The target was a DUF3489 domain-containing protein from an unclassified Nitrobacter, represented by a sequence that may cover only one domain: MVRASAEANKRANKQTKLLDLLRRPAGATIATLVEVSGWQQHSVRGFLAGVVRKRLGLELVSSLEADQRIYRIVAAKQA

Its binding site comprised helical residues from Asn9 to Arg23 and from Phe47 to Leu56, the loop residues Gly57 and Leu58, and the C-terminal stretch beginning at Ile73.

The binder was a nanobody (VHH), numbered sequentially along its chain, with this starting sequence: EVQLVESGGGLVQAGGSLRLSCVASGIIPSNSAQAWYRQPPGNERDWVATILRETTYYADSVKGRFTVSRDNAKNTLYLQMNSLEPEDTATYYCWDLYSDIWGQGTLVTVSS

Predicted structure:
Amino acid sequence: MVRASAEANKRANKQTKLLDLLRRPAGATIATLVEVSGWQQHSVRGFLAGVVRKRLGLELVSSLEADQRIYRIVAAKQA
Amino acid sequence: EVQLVESGGGLVQAGGSLRLSCVASGIIPSNSAQAWYRQPPGNERDWVATILRETTYYADSVKGRFTVSRDNAKNTLYLQMNSLEPEDTATYYCWDLYSDIWGQGTLVTVSS
């Protein structure tokens, strides 16, 4: 029986938390993603481009709301 | 440390079906996101499908024909491919977010 290590679960939890925030209708700002992950801003931006858009193939959009850039993953597209 | 091994590829006639498997040997967190990619001969690797928790996402080119699923108890990711077309010919790879590794690939050839 193979089990995830505590260290692996912590890292996956941070990445999944960011994905969960981005999947919410409210989305998230870069500042919120930085605060939740504890990562530097450049690492958060790298995650959005390299992981969310590229590796996961997800459609990540942003809009300007009350002078803040809000990022969101577009809802799942069923075929 | 962690390895991903794809299987289930082969030669199939257009209109046919195949189910690919990707088995992880090692520890992968159950909440990791996972994806399928494919690389047609002489071309770049293209995204096919993603599973994130219970939600699935698909490239437009496979809409309605492919279904991704996973069985966490078996550490296995699946891709059910129906109504296969010659353009689906490619080496199919799985990818795991946590480990950031790729499998070695399994070749799918769809003949007309």

All structures and outcomes were computational predictions of the interface, and none was tested experimentally. Each candidate was made from and compared with the template, meaning the best design up to that point.

Candidate 1, p.Arg53Asp, ranked lower than the starting design. In CDR2, Arg53 had formed a salt bridge with target Asp20 while lying near the like-charged target Arg23. Aspartate lost the bridge and only grazed Arg23, which also lost its hydrogen bond to binder Tyr57.

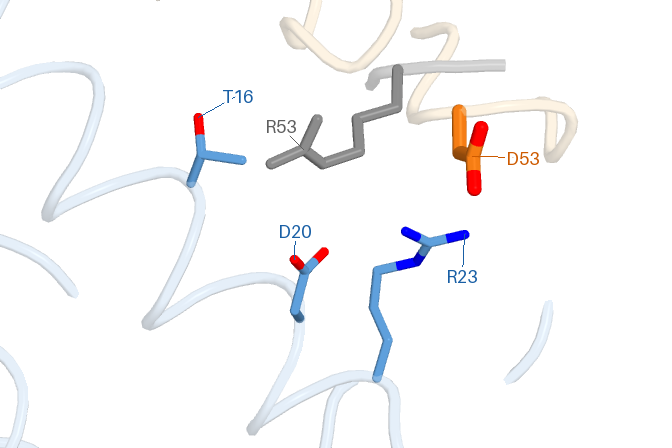
Close-up of p.Arg53Asp, with the old side chain in gray, the new one in orange, and target Thr16, Asp20 and Arg23 in blue. Dashes in these pictures mark polar contacts in a single prediction; the text follows the consensus of the predictions, so the two can differ.

Candidate 2, p.Trp95Glu, was predicted to be strongly deleterious. Trp95 in CDR3 had rested against target Arg55 and Leu56, and with glutamate the complex could not be modelled reliably. A charge complementary to Arg55 was apparently no replacement for the broad indole surface.

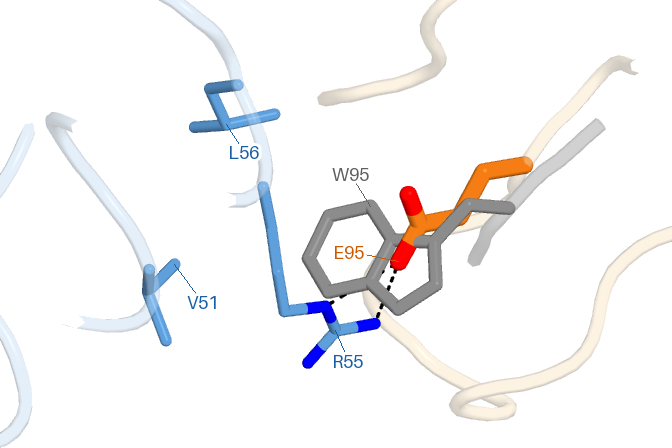
The p.Trp95Glu substitution beside target Val51, Arg55 and Leu56.

Candidate 3, p.Pro29Phe, was predicted to be neutral and was not retained. Pro29 in CDR1 had only brushed target Asn9, and phenylalanine found no stable partner. Elsewhere, binder Arg53 gained packing against target Arg23, while binder Ala33 lost contact with target Leu56 and binder Tyr57 lost its hydrogen bond to Arg23.

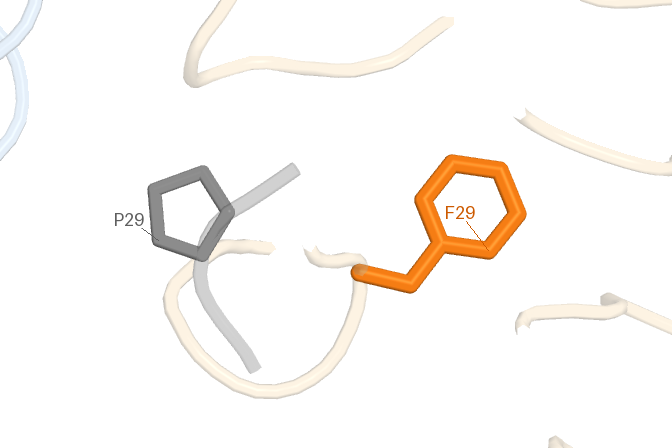
The p.Pro29Phe substitution, with the previous binder superimposed on the new pose.

In candidate 4, p.Leu97Met, computed binding went up. Leu97 in CDR3 had contacted target Gln15, whereas methionine also reached target Leu19 and Val51. Its longer, flexible side chain probably fitted better into this hydrophobic patch spanning two helices. This candidate became the template.

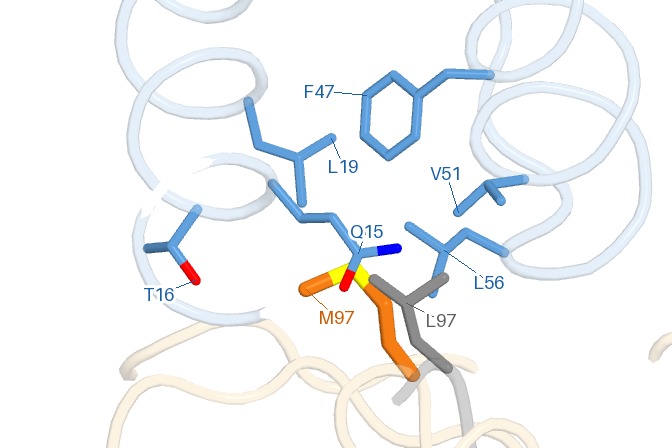
The p.Leu97Met substitution among target Gln15, Thr16, Leu19, Phe47, Val51 and Leu56.

Candidate 5, p.Trp95Asp, ranked far lower. As with glutamate, replacing the ring that lay against target Arg55 and Leu56 left no dependable binding mode. Lost packing and the cost of burying a carboxylate were both plausible causes.

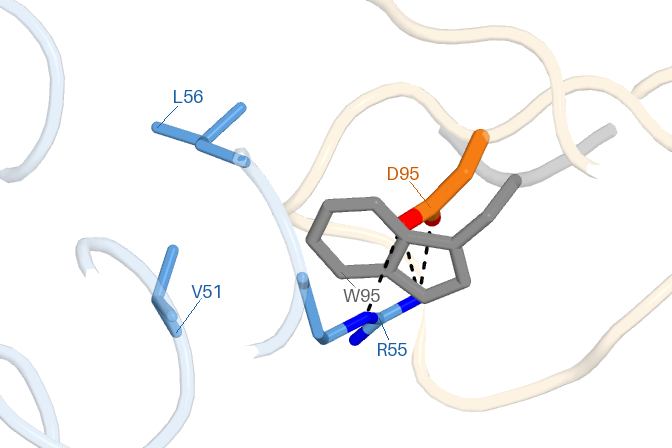
The p.Trp95Asp substitution beside target Val51, Arg55 and Leu56.

Candidate 6, p.Tyr98Trp, left computed binding essentially unchanged. Both aromatic residues at this CDR3 position lay against target Ala8 and Ala12. Tryptophan added a hydrogen bond to the Ala8 backbone without evident advantage, and the template kept tyrosine.

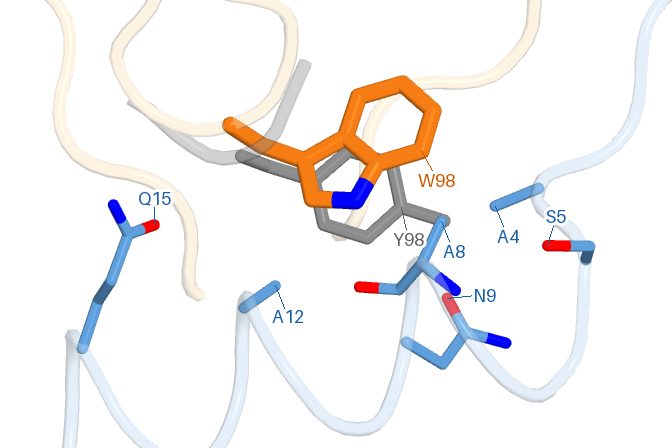
The p.Tyr98Trp substitution near target residues including Ala8, Asn9, Ala12 and Gln15.

Candidate 7, p.Ser30Asn + p.Thr56Pro, was predicted to improve binding, and both substitutions were carried forward. Neither serine nor asparagine at CDR1 position 30 engaged the target consistently, and CDR2 position 56 only skimmed target Ala76 before and after. The contacts did not explain the gain, which could not be assigned to either substitution alone.

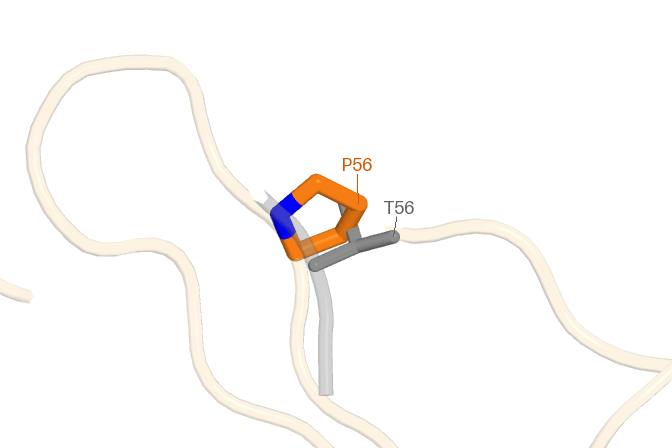
Close-up of the p.Thr56Pro substitution in the binder.

Candidate 8, p.Thr50Leu, was expected to hurt binding severely. Thr50 in CDR2 had both packed against target Leu56 and hydrogen-bonded to its backbone. With leucine, the binder could not be placed with confidence, suggesting that the position needed the hydroxyl, had little room for extra bulk, or both.

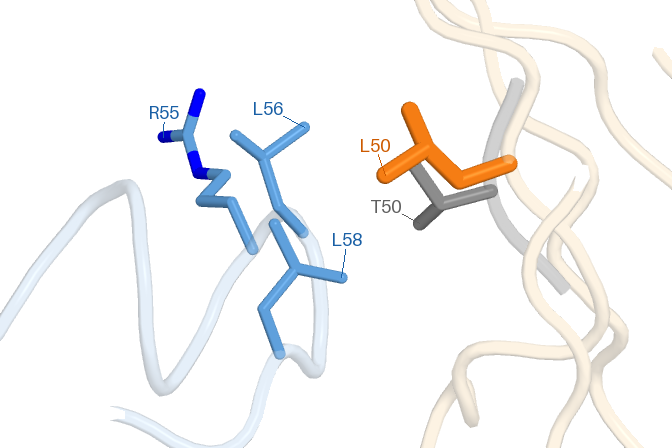
The p.Thr50Leu substitution next to target Arg55, Leu56 and Leu58.

Candidate 9, p.Arg53Phe, ranked higher and became the template. Phenylalanine gave up the salt bridge to target Asp20 but lay across target Thr16, Leu19, Asp20 and Arg23, and it removed a positive charge from beside Arg23. Binder Asn30 now hydrogen-bonded to target Asn13 and Thr16 and packed against the latter, while binder Thr55 lost its hydrogen bond to Arg23. Broad coverage of the helix, together with the new CDR1 contacts, seemed to outweigh the polar interactions lost.

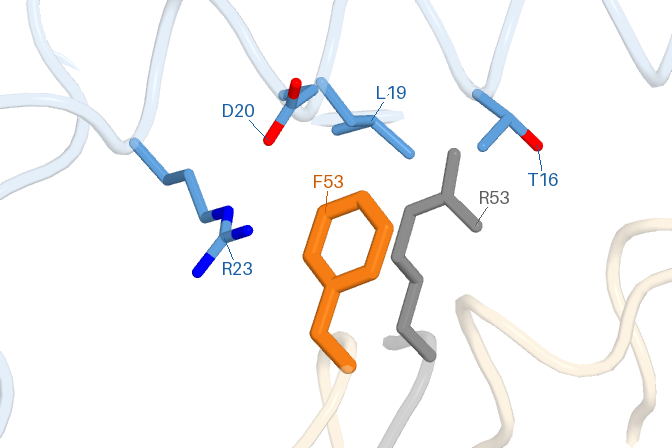
The p.Arg53Phe substitution facing target Thr16, Leu19, Asp20 and Arg23.

In candidate 10, p.Ala33Leu + p.Asp100Ser, computed binding went down sharply. Leucine in CDR1 contacted target Leu56 as alanine had, but serine in CDR3 abolished the salt bridge to target Arg55. Binder Ser32 and Tyr37 lost their hydrogen bonds to target Thr16 and the target Lys54 backbone, respectively, and binder Thr50 no longer packed against Leu56. Crowding or the missing charge could have been responsible, as neither substitution was tested alone.

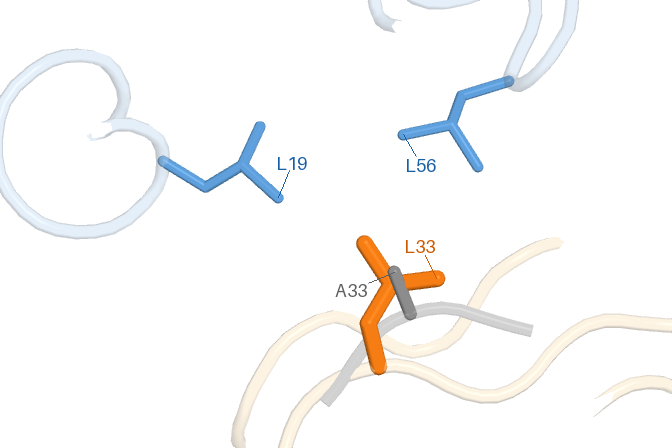
The p.Ala33Leu substitution near target Leu19 and Leu56.

Candidate 11, p.Phe53Leu, was predicted to impair binding greatly. Of the helical surface that phenylalanine had covered, leucine retained only target Thr16. Binder Asn30 lost its contacts with target Asn13 and Thr16, although binder Asn31 engaged Thr16 and binder Thr55 regained its hydrogen bond to target Arg23. Hydrophobicity without the reach of the flat ring appeared insufficient.

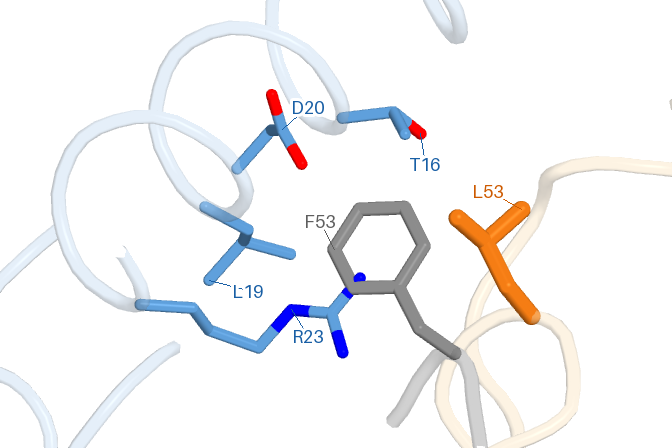
The p.Phe53Leu substitution facing target Thr16, Leu19, Asp20 and Arg23.

Candidate 12, p.Phe53Glu, ranked far below the template. Glutamate forfeited the ring's packing and placed a negative charge near target Asp20, probably causing repulsion. Binder Asn30 again disengaged, and the restored hydrogen bond between binder Thr55 and target Arg23 did not compensate.

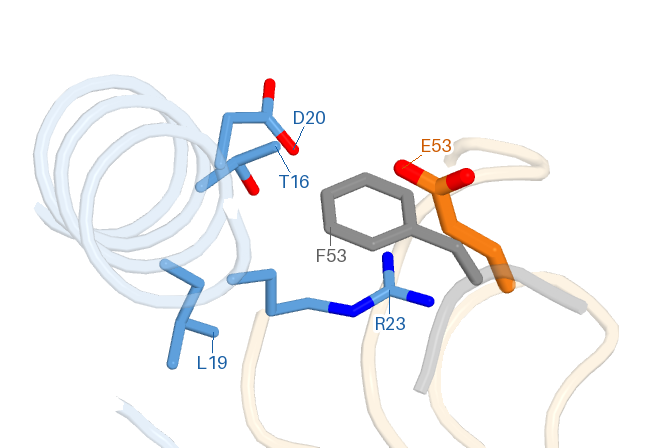
The p.Phe53Glu substitution alongside target Thr16, Leu19, Asp20 and Arg23.

Candidate 13, p.Ser32Pro + p.Leu52Phe, was predicted to be highly deleterious. In CDR2, phenylalanine kept leucine's contacts with target Leu19 and Arg23 and extended to target Leu58 and Ile73. In CDR1, proline replaced a hydrogen bond to target Thr16 with packing alone, and binder Asn30 lost its hold on target Asn13 and Thr16. Disruption of this polar network may have outweighed the added hydrophobic contact, but the effects of the two substitutions could not be separated.

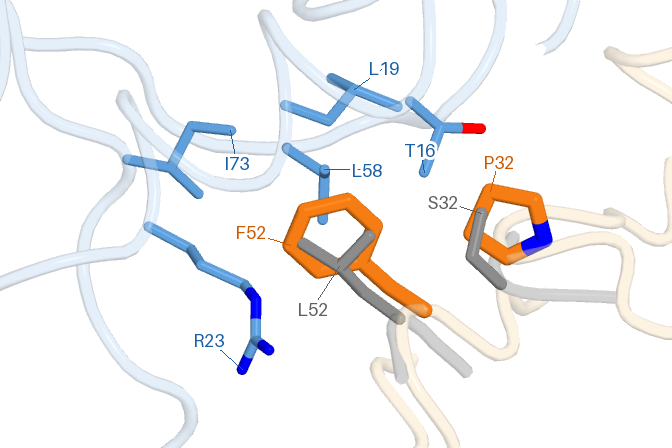
The p.Ser32Pro + p.Leu52Phe substitutions with target Thr16, Leu19, Arg23, Leu58 and Ile73.

Candidate 14, p.Tyr98Ala, was expected to help binding and was adopted as the template. Tyrosine had hydrogen-bonded to target Asn9 and packed against target Asn9 and Ala12, whereas alanine made only glancing contact with target Ala12 and Gln15. In CDR1, however, Pro29 gained packing against target Asn9 and Ser32 against target Thr16, while binder Asn30 exchanged its packing on Thr16 for a hydrogen bond to the Ala12 backbone. Removing the bulky ring may have let CDR1 settle against the helix, consistent with the lack of gain from tryptophan.

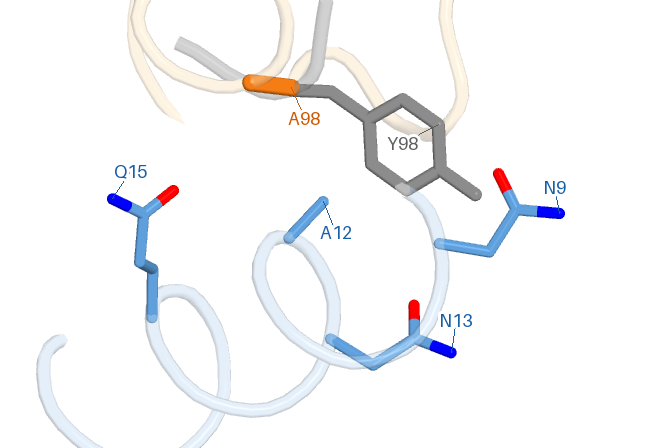
The p.Tyr98Ala substitution near target Asn9, Ala12, Asn13 and Gln15.

With candidate 15, p.Phe53Thr, computed binding went down. The ring's broad packing shrank to a marginal contact with target Arg23. Binder Asn30 and Ser32 lost hydrogen bonds to the helix, although binder Asn31 touched target Thr16 and binder Thr55 bonded to Arg23. The result again pointed to the value of the ring, though the contacts did not explain why the penalty was milder than that of leucine in the earlier template.

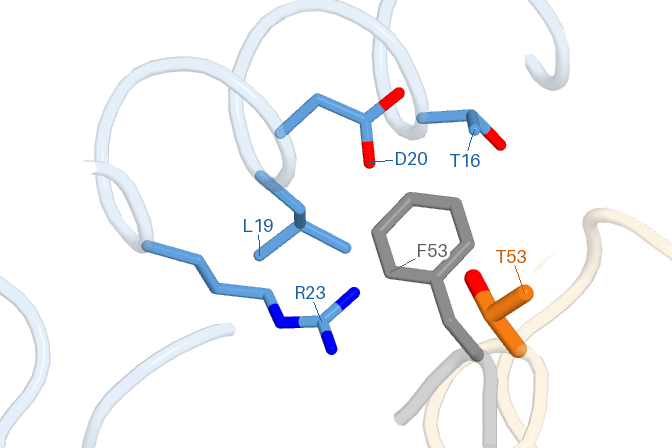
The p.Phe53Thr substitution facing target Thr16, Leu19, Asp20 and Arg23.

Candidate 16, p.Leu52Gly, ranked much lower. Glycine lost leucine's contact with target Leu19, and the binder shifted on the target. Binder Phe53 reached target Leu58 and binder Asn31 hydrogen-bonded to target Asn13 and Thr16, but binder Asn30 and Ser32 lost their hydrogen bonds to that helix. Leucine probably helped to hold CDR2, and with it the whole binder, in position.

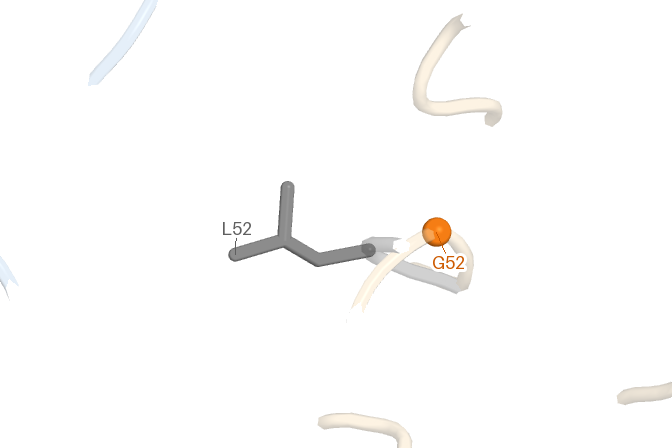
The p.Leu52Gly substitution, with the previous binder superimposed on the new pose.

Candidate 17, p.Ser32Asp, was predicted to be neutral and was not retained. Like serine, aspartate hydrogen-bonded to and packed against target Thr16, although binder Asn30 lost its bond to the target Ala12 backbone. Either small polar side chain appeared adequate here.

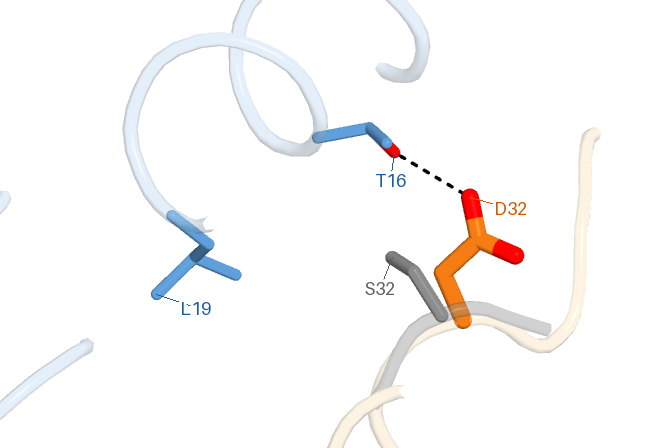
The p.Ser32Asp substitution beside target Thr16 and Leu19.

The best design overall was candidate 14, carrying p.Ser30Asn + p.Arg53Phe + p.Thr56Pro + p.Leu97Met + p.Tyr98Ala. It ranked far higher than the starting design, and its interface was predicted with confidence.

Its sequence was: EVQLVESGGGLVQAGGSLRLSCVASGIIPNNSAQAWYRQPPGNERDWVATILFETPYYADSVKGRFTVSRDNAKNTLYLQMNSLEPEDTATYYCWDMASDIWGQGTLVTVSS

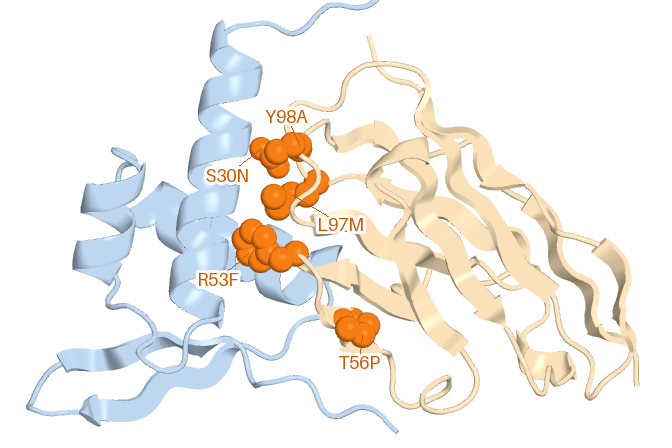
The final complex, with the target in pale blue, the binder in pale orange, and side chains differing from the starting design as orange spheres.

Overall, the predictions favored a binder that held two neighboring target surfaces. Around target Arg55 and Leu56, they favored the large aromatic Trp95 and the small, hydrogen-bonding Thr50, supported by framework Tyr37, Trp47 and Trp102, which were not varied. Binder Ala33 and the salt-bridging Asp100 were best kept, although they were tested only as a pair. Along the target helix from Asn9 to Arg23, the preferred binder residues were an aromatic ring at 53, leucine at 52 and a flexible methionine at 97, all converging on target Leu19. These were accompanied by small polar residues at 30 and 32 bonding to target Thr16, and by alanine at 98. Binder Pro56 arrived with Asn30 and had no clear contact role.

The predictions disfavored acidic residues at binder positions 53 and 95, leucine or threonine in place of Phe53, leucine at 50 and glycine at 52. Additional contacts alone did not ensure better computed binding, particularly when the CDR1 hydrogen bonds to target Thr16 were lost.